Minibinder design against an AlpA family regulator from Nitrosomonas

The target is an AlpA family transcriptional regulator from Nitrosomonas, and the sequence used here may be just one domain of the protein.

Target sequence: MKFTQVLLRLNDVLSLRGLRKSQHYEDIQNGLFTHPVKIGSRASAWPEHEVAAINAARIAGMTDDEIRELVMKLEAARKVATLDDCHDCHCLRQFLPTSQMKPVQVVKEV

The site is mostly helical. It includes an alanine-rich stretch of the target from E48 to A60, the loop residue M62, and a further stretch from E66 to A81 that mixes charged and nonpolar side chains. Target F3, Q5 and V6 contribute from a loop near the N-terminus.

The binder is a helical minibinder of 90 residues with this starting sequence: QYSEYKNLSPSDLIALLIIALVFYEKSDKEEVEELIRAAREFAKENPGSSYGRMAKYLANEVAAKYRRAKKKGGGKLLKKFAKALLKQQQ

At the start, binder helix 2 runs across the site from target H49 and A53 to L70 and K73, and binder K26, just beyond it, forms a salt bridge with target E66. Binder helix 4 reaches target F3, Q5, A77 and A81, while helix 5 lies against target A52, A56, A60 and M62. All structures and outcomes here are computed predictions, not laboratory measurements. Each variant is made from the best design so far and compared with it.

Variant 1. Predicted binding to the target after M54E is reduced. Binder M54, in helix 4, rests against target A77 and A81, whereas the glutamate leaves them and touches target F3. The pose shifts, with binder P10 and F42 losing target F3 and binder I18 losing target K73. New contacts from binder S50, L77 and K80 do not make up the difference. Alanines offer a carboxylate nothing to pair with, so the likely problem is a charge placed on a nonpolar patch. M54 stays.

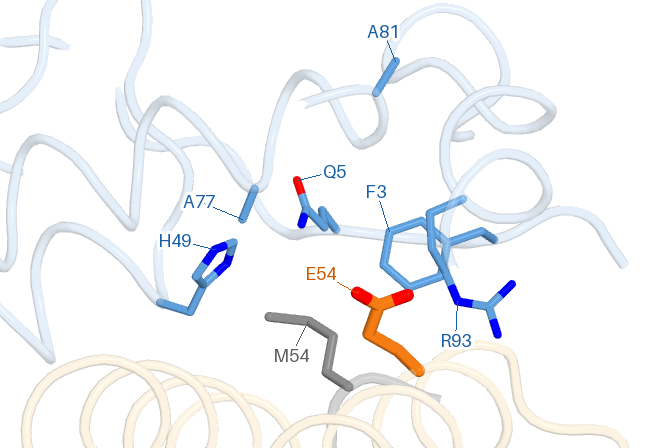
M54E near target F3, A77 and A81, with the old side chain in gray, the new one in orange and target residues in blue. Only one of the repeated predictions is pictured each time, with dashes for its possible hydrogen bonds; the text follows the consensus of the predictions, so the two can differ.

Variant 2. Carrying S49N+F81L, the binder is expected to attach less firmly. Binder position 49 is in a loop and only grazes target F3 as either serine or asparagine. In helix 5, the leucine at 81 keeps the phenylalanine's contacts with target A56 and A60 but no longer reaches M62. Binder S11 also loses its hydrogen bond to the backbone of target H49, and binder L85 comes away from target A52. The loss cannot be assigned to either swap alone, and both are dropped.

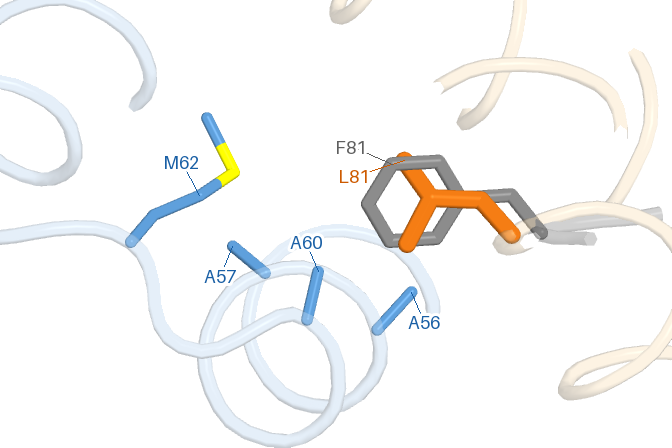
F81L beside target A56, A57, A60 and M62.

Variant 3. Next to the best design so far, the S50K+R53V variant is predicted to bind far worse. Both binder positions are in helix 4 at the edge of the interface, where S50 brushes target Q5 and R53 brushes target V80 and A81. After the swaps, the binder cannot be placed reliably on the target. Such light contacts do not explain so large a loss. A long lysine may crowd the edge, or a β-branched valine may unsettle the helix, but these are guesses. Neither swap is kept.

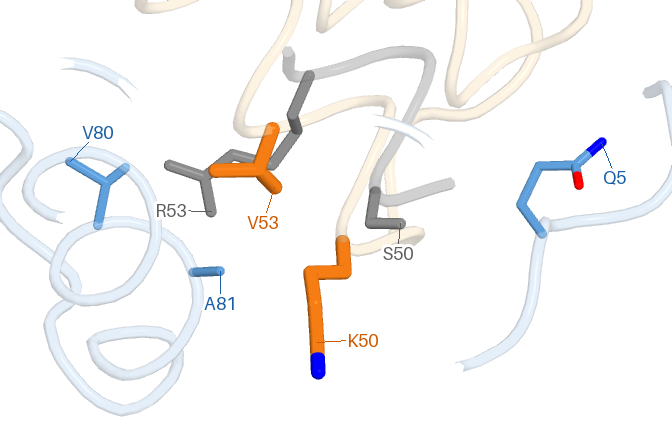
S50K+R53V with target Q5, V80 and A81.

Variant 4. The modelled grip of the I19E variant loosens greatly. Binder I19 sits in helix 2 against target A53, in the nonpolar middle of the site. The glutamate ends up by target A77 instead, with the whole binder in a different pose. Burying a carboxylate against alanine would strip away its water without supplying a partner, which probably makes the original arrangement too costly. I19 stays.

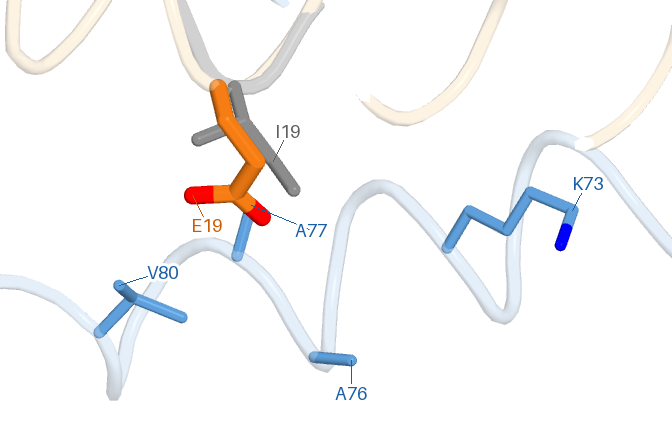
I19E near target K73, A76, A77 and V80, with the previous binder superimposed on the variant's pose.

Variant 5. Modelling suggests that, upon Y57K, the binder roughly retains its affinity. Binder Y57, in helix 4, has no consistent target contact at this stage. The lysine lies against target V80, presumably through its hydrocarbon stem, and binder K80 picks up target A60. These additions appear too peripheral to matter much, and the swap is not adopted.

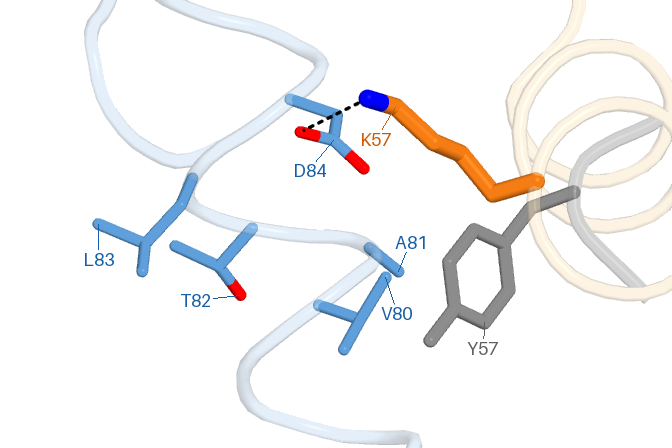
Y57K beside the target stretch from V80 to D84.

Variant 6. Predicted binding after Y57Q+F81W is sharply reduced. The glutamine at binder position 57 touches target V80, just as the lysine does. The tryptophan at binder position 81 keeps target A60 and M62 but loses A56. Since position 57 tolerates lysine, suspicion falls on the large indole, which may fit poorly against this alanine-rich surface. Neither swap is tested alone, however, so that remains an inference. Both are dropped.

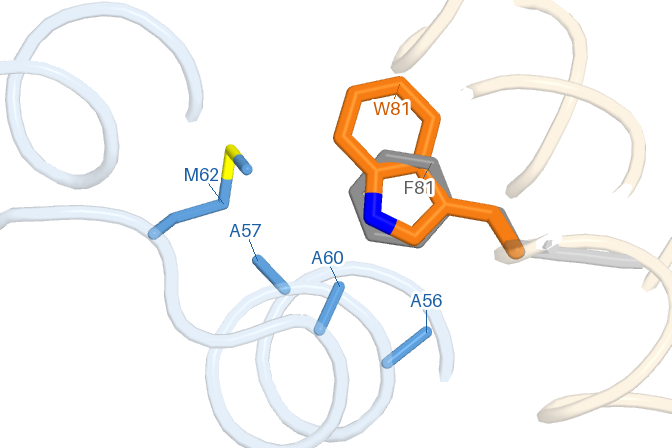
F81W with target A56, A57, A60 and M62, the previous binder superimposed on the variant's pose.

Variant 7. Carrying A15E, the binder is predicted to attach less firmly. Binder A15, one helical turn from I19, fits against target H49 and A53. With glutamate there, the binder takes a different pose, in which the new side chain touches target K73 and P97. Alanine lets helices approach closely, and a longer, charged side chain probably cannot be accommodated in the same space. A15 stays.

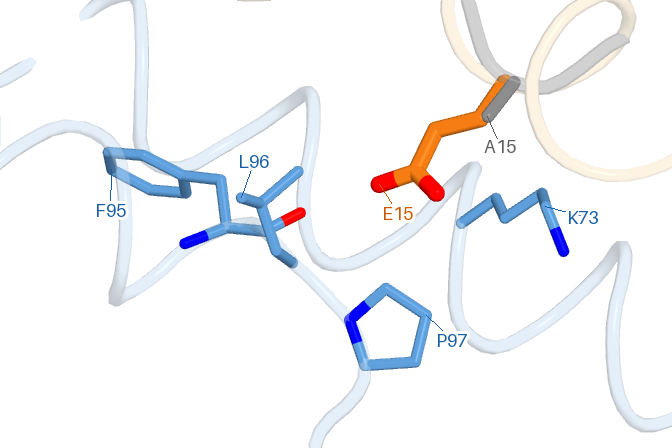
A15E near target K73, F95, L96 and P97, with the previous binder superimposed on the variant's pose.

Variant 8. Compared with the best design so far, the L21V variant is predicted to bind better. Binder position 21, in helix 2, touches target K73 as either leucine or valine. The differences appear elsewhere: binder F23 gains contact with target L70, and binder E61 forms a salt bridge with target K73. The swap may let the neighboring side chains settle more favorably, though the contacts at position 21 itself do not explain the gain. L21V is carried forward.

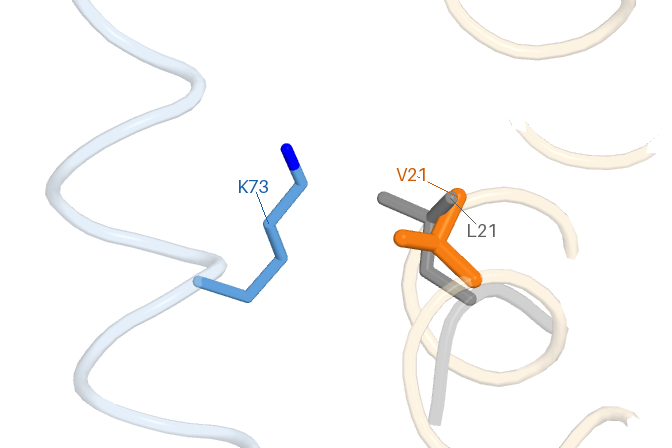
L21V beside target K73.

Variant 9. The computed grip of the F23A variant loosens greatly. Binder F23, toward the end of helix 2, covers target M62, E66 and L70, and alanine makes no lasting contact with any of them. Binder I18 also loses target A77, while binder A15 gains target A52. The ring probably serves as an anchor, burying methionine and leucine surface that a methyl group cannot reach. F23 stays.

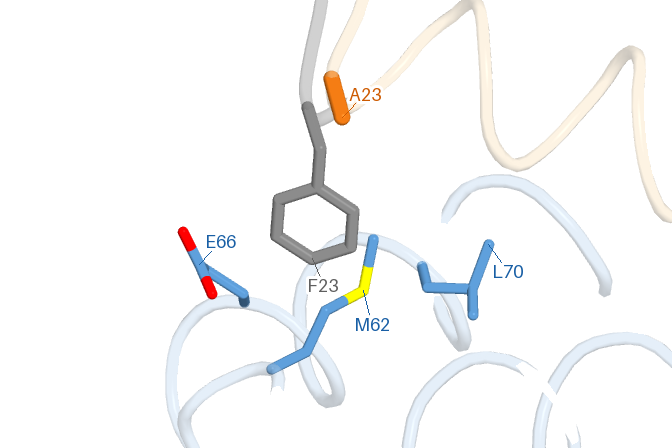
F23A with target M62, E66 and L70.

Variant 10. Modelling suggests that, upon L85F, the binder loses affinity. Both side chains touch target A52 and A56 from binder helix 5, so the ring finds no new partner. Its neighbors lose theirs: binder A84 separates from target A56 and I59, and binder Q88 loses a hydrogen bond to the backbone of target A52. The bulkier, stiffer residue seems to prop this end of the helix away from the target. L85 stays.

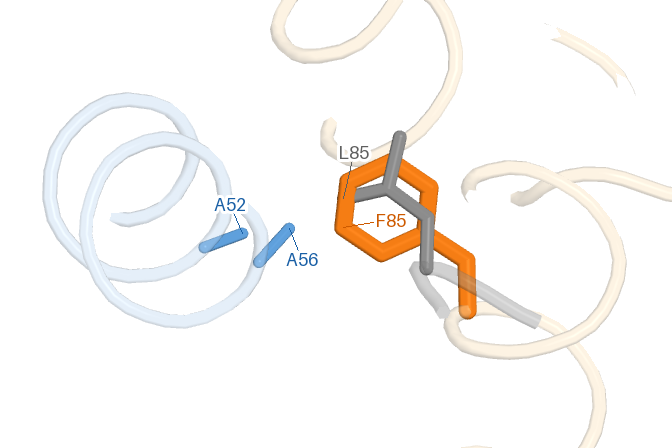
L85F against target A52 and A56.

Variant 11. Predicted binding after A84I+Q88M is improved. At binder position 84, isoleucine keeps the alanine's contacts with target A56 and I59 and extends to A60. One turn along helix 5, methionine gives up the glutamine's hydrogen bond to the backbone of target A52 and lies across A52, A56 and I59. More nonpolar coverage of this nonpolar face plausibly outweighs the lost hydrogen bond, although the contribution of each swap is unknown. Both are carried forward.

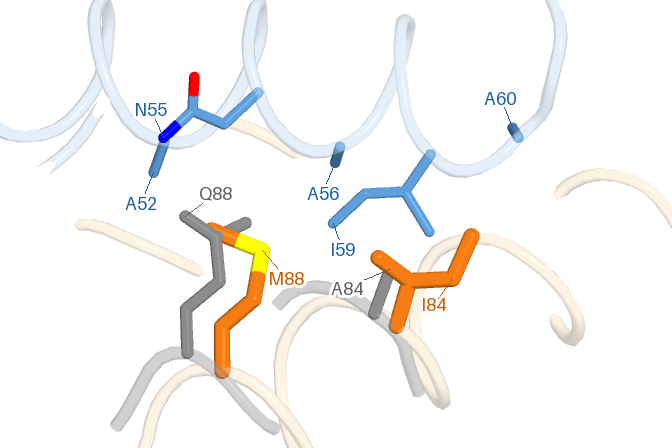
A84I+Q88M with target A52, N55, A56, I59 and A60.

Variant 12. Carrying V21W, the binder is expected to attach with about equal firmness. The tryptophan keeps target K73 and adds A76, and binder M54 gains target A77. In exchange, binder I19 loses target L70, and the salt bridge between binder E61 and target K73 disappears. The gains and losses may simply cancel. With tryptophan doing about as well as valine, small size alone cannot explain the advantage over leucine, and the salt bridge looks dispensable. V21 stays.

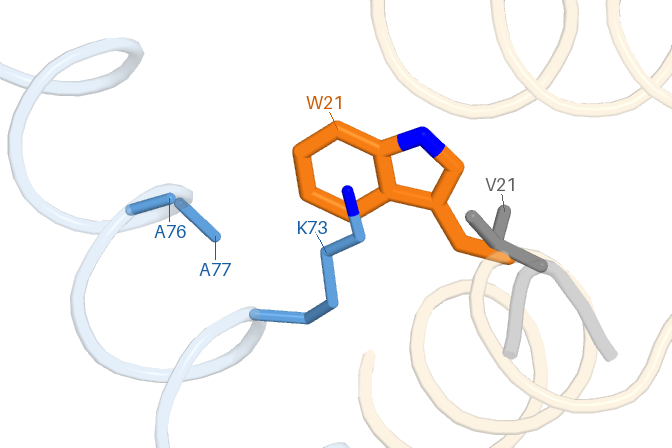
V21W beside target K73, A76 and A77.

Variant 13. Next to the best design so far, the A38V variant is predicted to bind about equally well. Binder position 38 is in helix 3, and neither alanine nor valine there stays in touch with the target. Any effect would have to pass through the binder's own fold, which apparently accepts the extra bulk. The swap is not adopted.

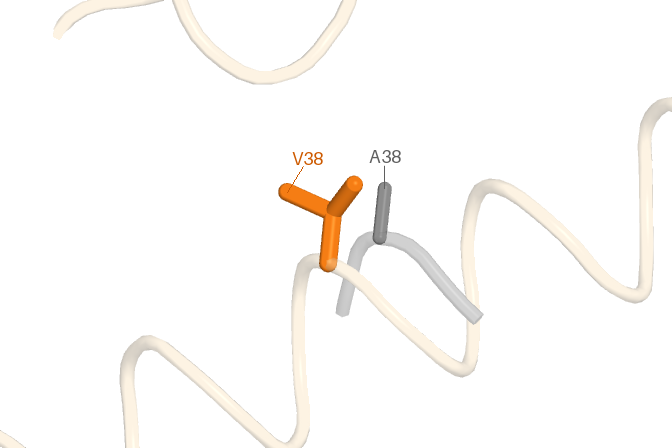
A38V, with no target residue close enough to be drawn.

Variant 14. The modelled grip of the A64E+L77F variant neither tightens nor loosens appreciably. Binder position 64, in helix 4, stays clear of the target as alanine or glutamate. At binder position 77 in helix 5, phenylalanine meets target M62 just as leucine does. A charge away from the interface and an exchange of nonpolar side chains with the same partner seem to change little. Neither is kept.

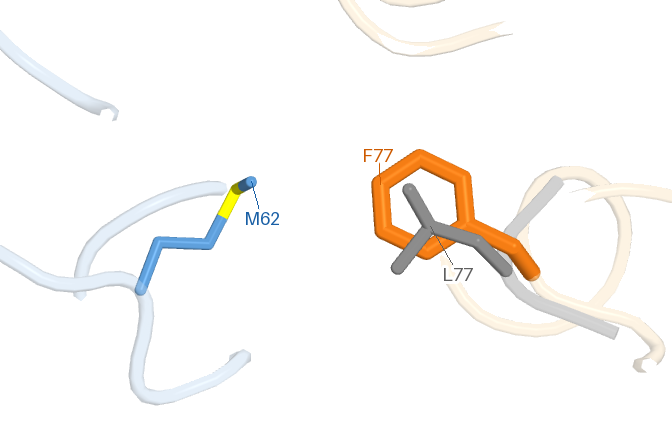
L77F beside target M62.

Variant 15. Modelling suggests that, upon E4L, the binder keeps about the same affinity. Binder position 4 is in helix 1, and neither side chain engages the target. A nonpolar residue presumably has little to offer where there is no target surface to cover. E4 stays.

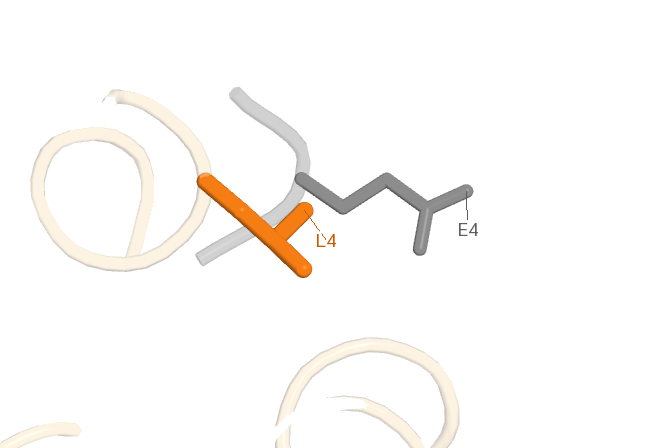
E4L, with no target residue within drawing range.

Variant 16. Predicted binding after V22D is reduced. Binder V22, in helix 2, nestles among target E69, L70 and K73. Aspartate loses L70 and puts a negative charge close to that of E69. The salt bridge from binder E61 to target K73 also breaks, binder K65 comes near the like-charged K73, and binder L77 loses target M62. Repulsion and lost nonpolar contact probably both contribute, and having a target lysine nearby does not rescue the acid. V22 stays.

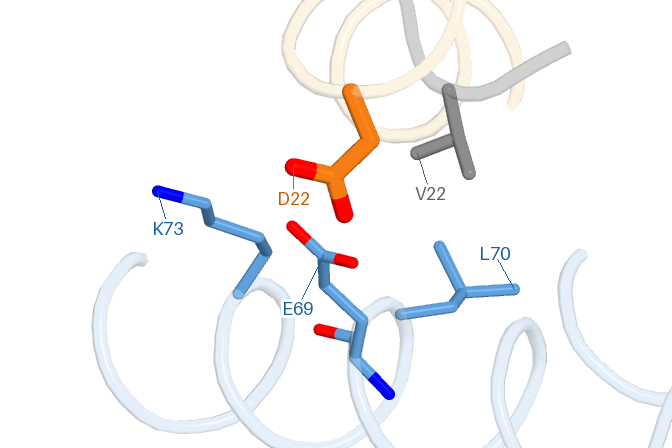
V22D among target E69, L70 and K73.

Variant 17. Carrying F81V, the binder is predicted to attach about as firmly as before. Binder F81 now spans target A56, A57, A60 and M62, while valine only skims A56 and A60. Binder V22, L77 and M88 also lose target L70, M62 and I59, respectively. The contacts do not explain why this costs so little, though binder I84 and M88 may now hold helix 5 well enough. The result also cautions against blaming the loss in variant 2 simply on a smaller residue at 81. F81 stays.

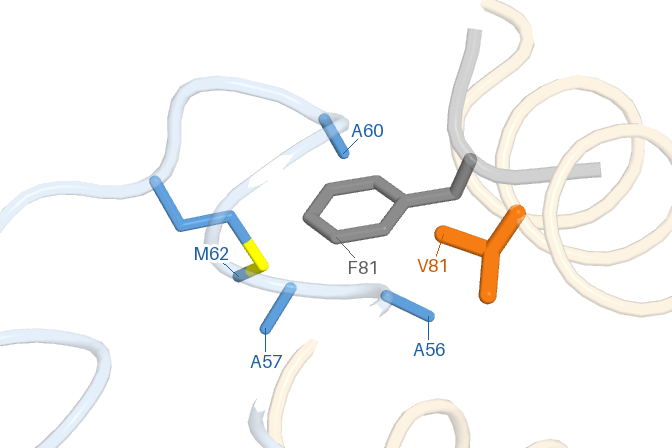
F81V with target A56, A57, A60 and M62.

Variant 18. Compared with the best design so far, the K76S variant is predicted to bind about equally well. Binder position 76 lies in the loop before helix 5 and has no persistent target contact as lysine or serine. Neighboring binder L77 loses target M62 with little apparent effect, suggesting that this contact is secondary. The swap is not adopted.

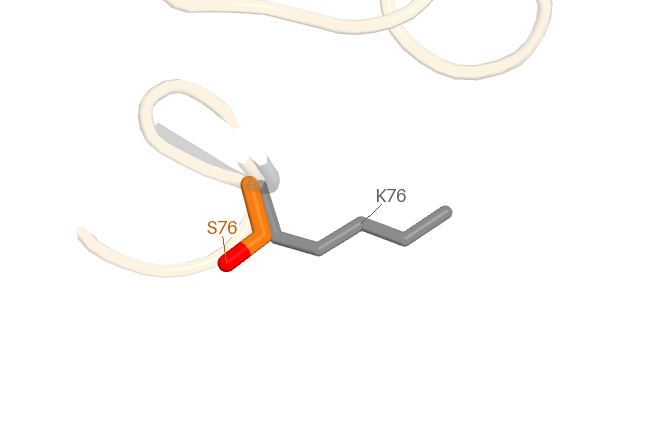
K76S, with the previous binder superimposed on the variant's pose and no target residue near enough to be drawn.

The best design overall is variant 11, which differs from the start by L21V+A84I+Q88M. It is predicted to bind far better than the starting design, and its interface is modelled with confidence.

Final sequence: QYSEYKNLSPSDLIALLIIAVVFYEKSDKEEVEELIRAAREFAKENPGSSYGRMAKYLANEVAAKYRRAKKKGGGKLLKKFAKILLKMQQ

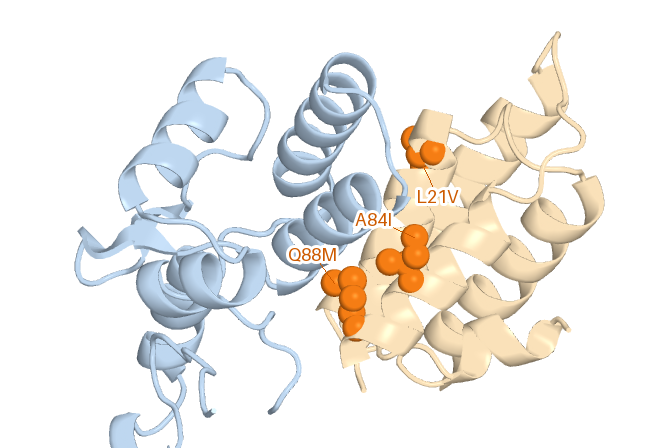
The whole final complex, with the target in pale blue, the binder in pale orange and the side chains that differ from the start as orange spheres.

For this target, the predictions favor a close-fitting nonpolar face on binder helix 2. That means a small residue at 15 against target H49 and A53, aliphatic residues at 19 and 22 against target A53 and L70, and a large hydrophobic side chain such as F23 over target M62 and L70. At binder position 21, beside target K73, valine and tryptophan both serve, and valine is preferred to leucine. In helix 4, methionine at 54 suits the alanine patch around target A81.

On helix 5, the predictions favor aliphatic coverage of target A52, A56, I59 and A60, supplied by binder I84 and M88 together with L85. With these in place, binder position 81 accepts phenylalanine or valine. Salt bridges from binder K26 to target E66 and from binder E61 to target K73 border the final interface, but the first is untested and the second is not essential in the models.

The predictions disfavor acidic residues at binder positions 15, 19, 22 and 54, alanine at 23 and phenylalanine at 85. They also disfavor the pairs S49N+F81L, S50K+R53V and Y57Q+F81W, although the responsible swap in each is unresolved. The swaps tried at binder positions 4, 38, 64 and 76, all clear of the target, make little predicted difference.